Mutating a minibinder against bacterial phosphoribosylpyrophosphate synthetase

The target is a bacterial protein annotated as phosphoribosylpyrophosphate synthetase, and the sequence used here may be a single domain of it.

Target sequence: MGKYTSLSEAINDLTKKGYTYNFNMKEEFIECAEQNCQLQPDEFNIDEKHRFQEMSDVDNESVLYAISSKDGKIKGLLVNAYGIYADYASFKLVQKLNRPER

The site lies mostly along a helical stretch near the target's C-terminus, where A86, F91 and V94 offer nonpolar surface among polar residues such as D87, Q95 and N98. The tail beyond it carries R99, P100 and R102, and a nearby strand adds the positive charges of K49 and R51.

Starting design: QTVEEYYDLIEEFFDEAYELVEEAKKNKIVLNDDFKDLLKMFKKQYIEIVDAIEDGEMSDEEIDKDLKELRSILEKIKKIFEEIKAKQ

Backbone model:
Amino acid sequence: MGKYTSLSEAINDLTKKGYTYNFNMKEEFIECAEQNCQLQPDEFNIDEKHRFQEMSDVDNESVLYAISSKDGKIKGLLVNAYGIYADYASFKLVQKLNRPER
Amino acid sequence: QTVEEYYDLIEEFFDEAYELVEEAKKNKIVLNDDFKDLLKMFKKQYIEIVDAIEDGEMSDEEIDKDLKELRSILEKIKKIFEEIKAKQ
């Protein structure tokens, strides 16, 4: 899997691959408000995960997820600021987004 | 130690903390701020260790140190949880 050099490059490329919806993080699920859709941890797959760090500041790390719903109807992107959503996200959502690939 | 063995241990620690959270929900145990703060610290440490191992930049010694810290946070969580249960 190739490494993108910037968040915007990754967003552009993944959008061309069909990840056109935008997800937001909530405590127990992710949601796409425009489609009135909420996905629990067991209802989506993480197809790609990419981390981006601004040069001298670890607190500005962003994580980009390419996500597909298990029912195949929705593909979209979730962008997290590092650490902020971990403060309130449930253990299962944190585990889902960070589970090591094996 | 292999990367798989580190991931197995990390997930074991995570499951232990998760089981306490689920026990608290099931039994309607009222949690205090110290417990909640430790849960946040645990989740952040978990994310940092997984990310660091994925990057491939950590020595076995660095990983062992971070795992000891994760375990230390987990043990504090367990201790406070037992104290909370003993009062209820």

This 88-residue minibinder meets the site with two helices. Helix 1 reaches the target's tail with E4, Y7 and D8, and target F91 with F14, A17, Y18 and V21. Helix 2 also touches F91, through L39, F42 and K43, then runs past target V94 to the basic strand. All structures here are computed, and every effect on binding is a prediction rather than a measurement. Each variant is built on the running best, initially the starting design, and compared with it.

1. D55Y is predicted to be harmless, with no clear benefit. Binder D55, on helix 2, forms a salt bridge with target R51. The tyrosine rests against that arginine instead, while binder E57 picks up a salt bridge to it, which may offset the lost charge pair. The starting design remains the running best.

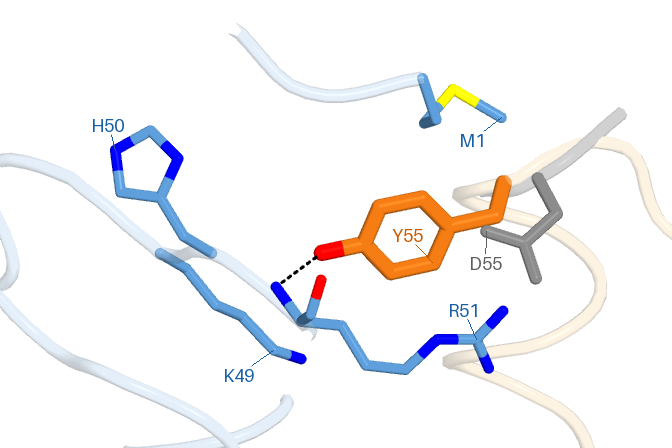
D55Y beside target M1, K49, H50 and R51, with the old side chain in gray, the new one in orange and target residues in blue. Dashes in these pictures mark polar contacts in a single prediction; a bond that most other predictions lack is treated as absent in the text.

2. V50M outperforms the running best in silico. Binder V50, on helix 2, only grazes target N98 and P100, whereas methionine settles against P100. The longer, flexible side chain probably spans a gap that valine cannot, bringing nonpolar surface to the proline ring. V50M is carried forward.

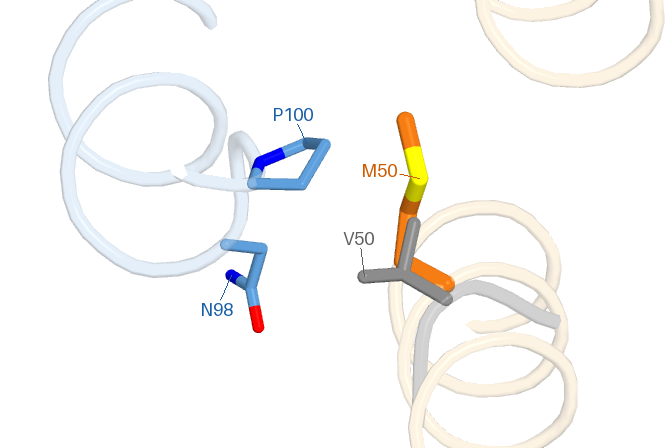
V50M with target N98 and P100.

3. Y46R is predicted to be very harmful. Binder Y46, on helix 2, lies against target V94 and Q95, and with arginine there the binder can no longer be placed reliably on the target. Replacing a broad aromatic face with a charged group beside a valine plausibly spoils the packing. The tyrosine stays.

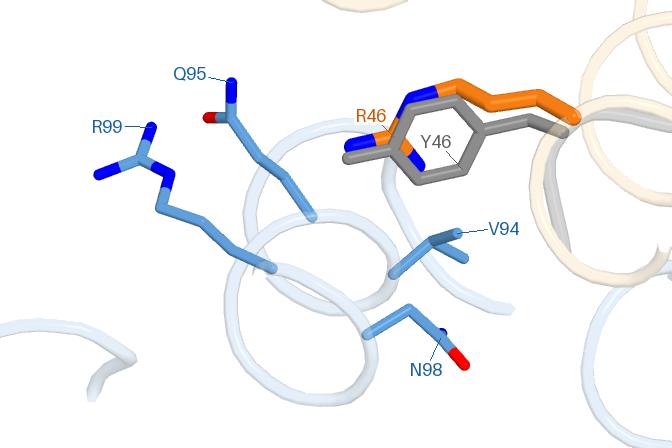
Y46R laid onto the earlier design's pose, with target V94, Q95, N98 and R99.

4. With L39K, predicted performance is essentially unchanged. Binder L39, on helix 2, touches target F91, and so does the lysine. Its methylene groups can presumably stand in for leucine while the charged tip reaches water. The mutation is not kept.

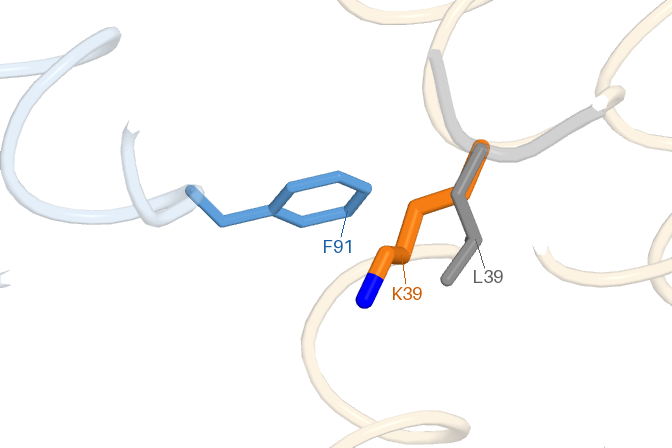
L39K next to target F91.

5. K43Q underperforms in silico by a wide margin. Binder K43, on helix 2, donates hydrogen bonds to the backbone of target A86 and A89 while leaning on A86 and F91. Glutamine retains only the F91 contact. Elsewhere, binder K40 loses touch with target D87 and binder D51 stops packing against target Y82, although binder F14 gains target V94. A shorter, neutral amide seems a poor substitute for an ammonium group among backbone carbonyls, and K43 is retained.

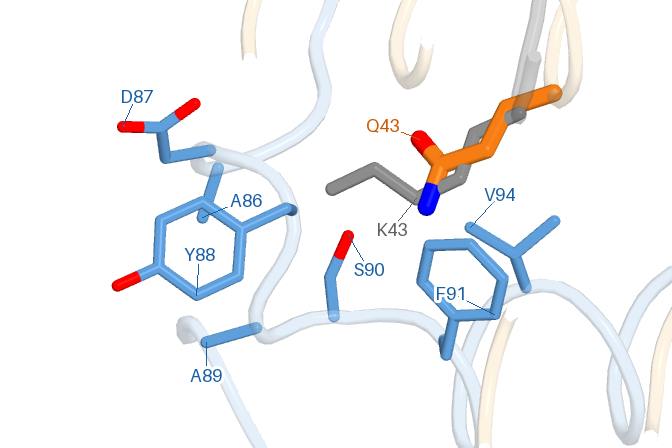
K43Q with target A86, D87, Y88, A89, S90, F91 and V94.

6. V21A comes out as harmless in the prediction. Binder V21, on helix 1, belongs to the cluster around target F91, and alanine still reaches the ring. The extra bulk of valine apparently adds little there. The running best is unchanged.

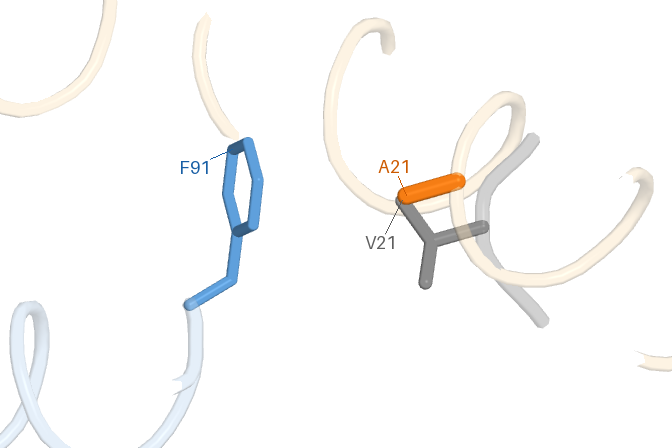
V21A next to target F91.

7. D51V runs level with the running best in silico. Binder D51, on helix 2, forms salt bridges with target K49 and R51, hydrogen-bonds to Y82, and sits against R51 and Y82. Valine keeps just the packing with Y82. The polar interactions may be worth little overall, since charged groups must shed water to make them, or nonpolar contact may compensate. D51 stays.

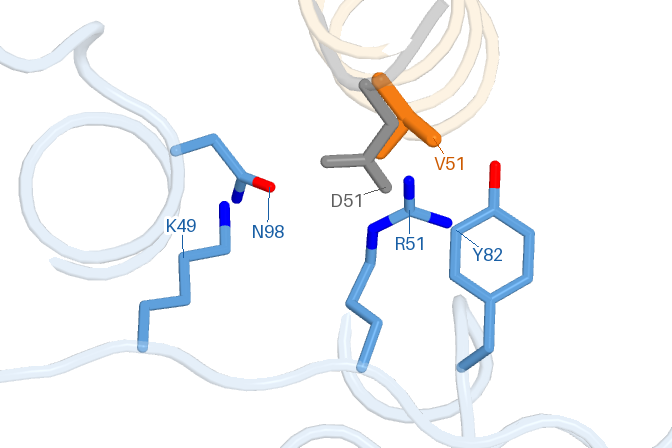
D51V with target K49, R51, Y82 and N98.

8. Together, D8Q and Y46S are predicted to be strongly harmful. In the running best, binder D8 on helix 1 pairs with target R102, and binder Y46 covers target V94 and Q95. The variant yields no trustworthy bound arrangement. Loss of the aromatic ring would fit the Y46R result, but the charge at position 8 disappears too, so the blame cannot be assigned. Neither mutation is kept.

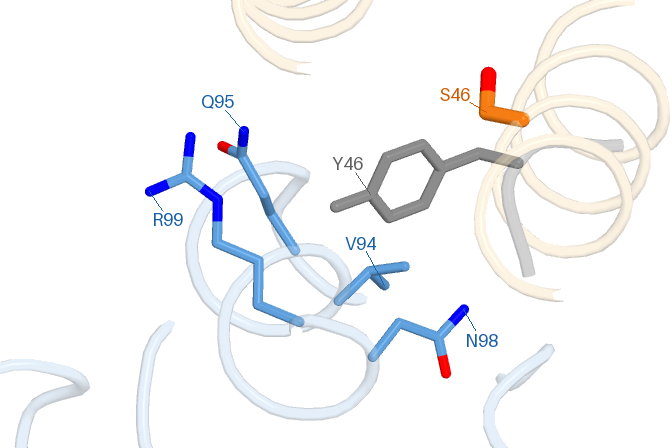
Y46S with target V94, Q95, N98 and R99.

9. The variant carrying E11S and K40R underperforms heavily in silico. On helix 1, binder E11 hydrogen-bonds to target Q95, while serine finds no lasting partner. On helix 2, arginine preserves the contact of binder K40 with target D87 and adds a salt bridge. Binder E54 also loses its salt bridge to target K49. The losses may outweigh the new pair, but neither mutation is tested alone, and both are dropped.

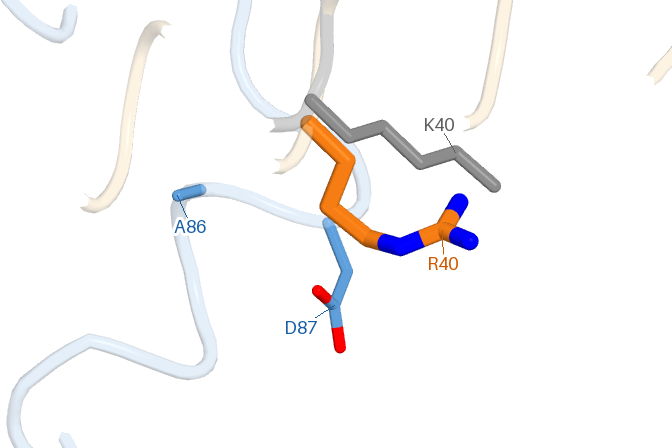
K40R with target A86 and D87.

10. For L39F, the predicted harm is large. Phenylalanine touches target F91 as binder L39 does, but binder V21 loses its contact with that ring. Since lysine is tolerated at position 39, shape is a likelier problem than polarity: a rigid ring may crowd a pocket that accepts slimmer, more flexible chains. L39 remains.

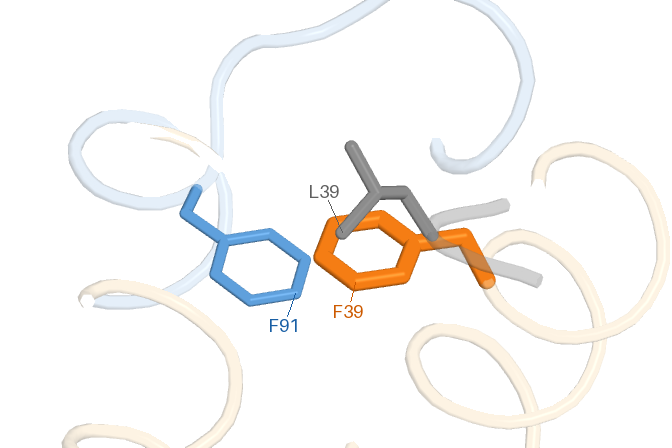
L39F next to target F91.

11. K43E severely underperforms the running best in silico. It removes the binder lysine that bonds to the backbone of target A86 and A89, and no dependable model of the complex emerges. A carboxylate cannot donate those hydrogen bonds and would be expected to repel carbonyl oxygens. The mutation is discarded.

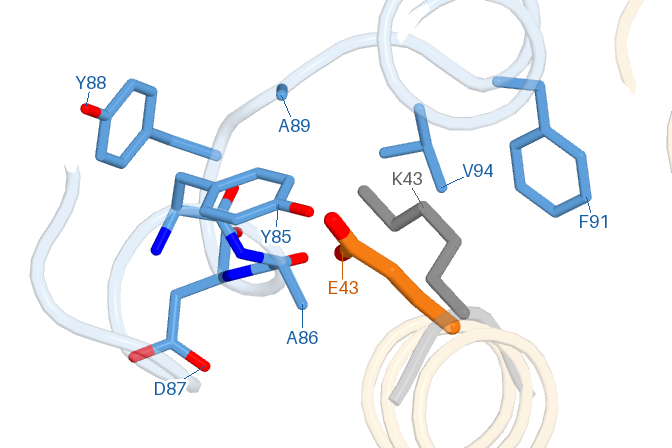
K43E laid onto the earlier design's pose, with target Y85, A86, D87, Y88, A89, F91 and V94.

12. Combining K40M with I47F is predicted to be very harmful. Binder K40 ordinarily lies against target D87, while I47, further along helix 2, nestles among target Y82, Y85, V94 and N98. The variant's position on the target is uncertain. Phenylalanine may be too large for that hollow, though its effect is not separated from that of K40M. Both are set aside.

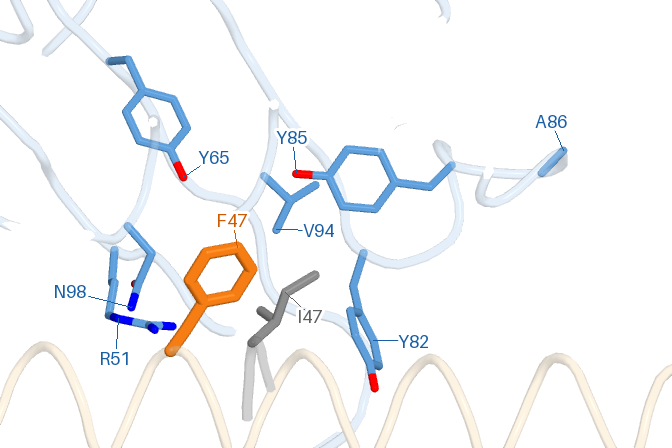
I47F with target R51, Y65, Y82, Y85, A86, V94 and N98.

13. K40N with I47L also underperforms greatly in silico. The same contacts are at stake, with target D87 and the hollow beside V94, and the modelled complex is too uncertain to show what replaces them. Leucine matches isoleucine in size but branches further from the backbone, so shape could matter. The asparagine could also contribute. The running best stands.

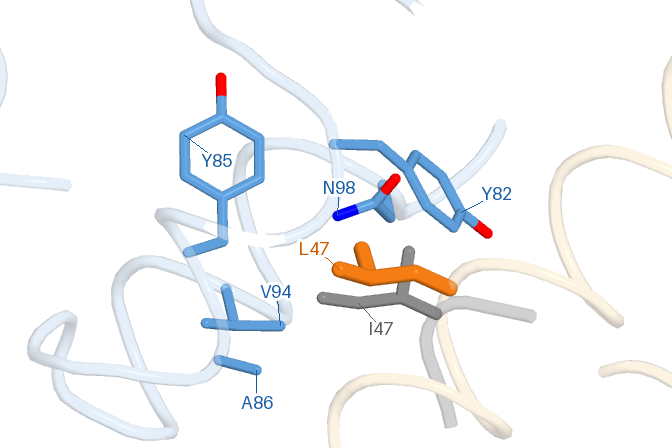
I47L with target Y82, Y85, A86, V94 and N98.

14. K40F is predicted to be harmless, though no better. The ring maintains the contact with target D87 and extends to A86, while binder E54 loses its salt bridge to target K49. Position 40 therefore seems not to need a positive charge. The same E54 bridge vanishes in variant 9, so its loss alone is unlikely to explain that result. K40F is not carried forward.

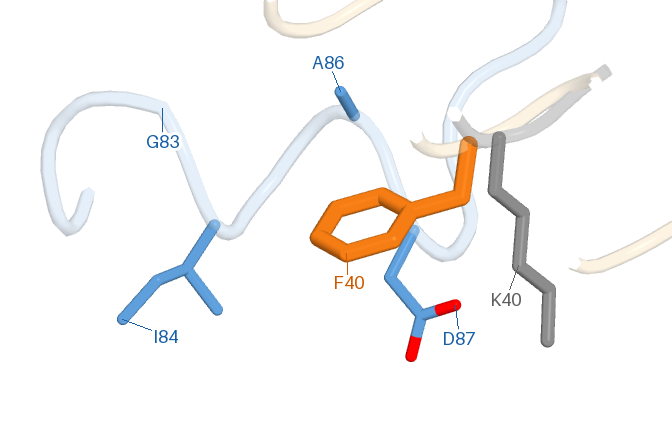
K40F with target G83, I84, A86 and D87.

15. Pairing K40L with I47L is strongly harmful in the prediction. No convincing placement is found, so the fate of the contacts around target D87 and V94 is unknown. Every variant that alters binder I47 fares badly, whereas position 40 accepts phenylalanine. This points to I47 as the sensitive residue, an inference because it is never mutated alone. Both original residues stay.

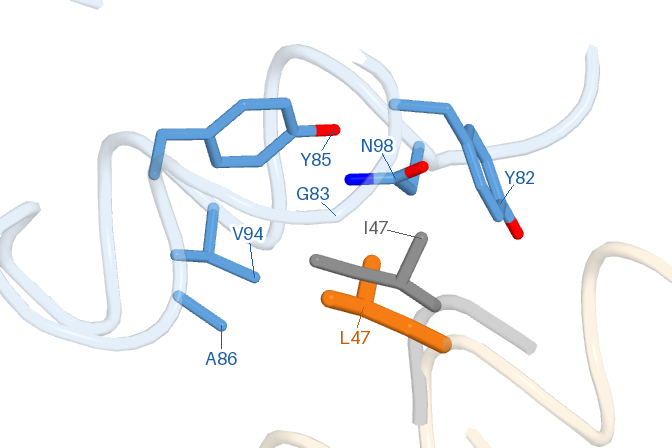
I47L with target Y82, G83, Y85, A86, V94 and N98.

16. E11D together with D55Y is predicted to be helpful. Binder position 11 trades its hydrogen bond to target Q95 for salt bridges with R99 and R102, and position 55 trades its salt bridge with target R51 for packing. Binder Y7 gains target R99, and binder M50 shifts from target P100 to N98 and R99. Binder D51 gives up its salt bridge to target K49 and its hydrogen bond to Y82. D55Y alone makes little difference in variant 1, which suggests that aspartate's engagement of the basic tail drives the gain. That comparison precedes V50M, however, so a joint effect is possible. Both mutations are carried forward.

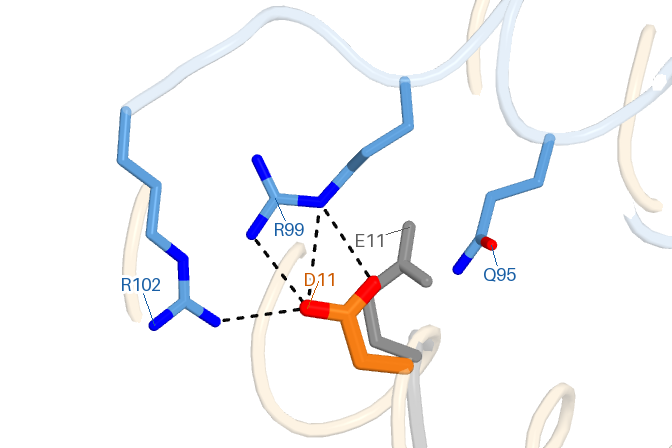
E11D with target Q95, R99 and R102.

17. K43R underperforms the new running best sharply in silico. Like binder K43, the arginine bonds to the backbone of target A86 and A89 and touches A86 and F91. Neighboring binder K44 loses a salt bridge with target D87, and binder E54 gains contact with target P100. These changes do not readily explain so large a drop, although the broader guanidinium group may fit less well. Lysine is retained.

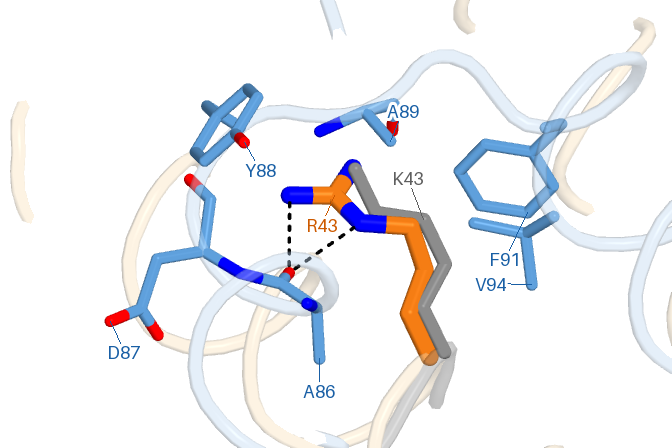
K43R with target A86, D87, Y88, A89, F91 and V94.

The best design overall is variant 16, which carries E11D, V50M and D55Y. It far outperforms the starting design in silico, and its interface is predicted with confidence.

Final design: QTVEEYYDLIDEFFDEAYELVEEAKKNKIVLNDDFKDLLKMFKKQYIEIMDAIEYGEMSDEEIDKDLKELRSILEKIKKIFEEIKAKQ

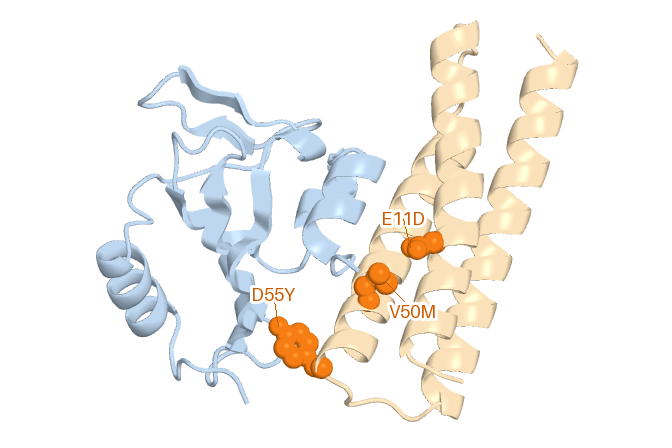
The whole final complex, with the target in pale blue, the binder in pale orange and the side chains changed by E11D, V50M and D55Y as orange spheres.

The predictions favor a binder that surrounds target F91 with nonpolar surface, here from F14, A17, Y18, V21, L39 and F42. Alanine at 21 and lysine at 39 are tolerated, but phenylalanine at 39 is best avoided. Beside this cluster, they favor lysine at binder position 43, bonded to the backbone of target A86 and A89, far above glutamine, glutamate or even arginine. They also favor keeping aromatic Y46 and β-branched I47 against target V94, although the evidence for I47 comes only from paired mutations.

The predicted gains appear to lie near the target's tail, with a long nonpolar side chain at binder position 50 and an aspartate at 11 joining E4 and D8 opposite the basic patch of target R99 and R102. Binder positions 40, 51 and 55 look more permissive, since each can exchange its charge for a suitable nonpolar or aromatic side chain at little predicted cost.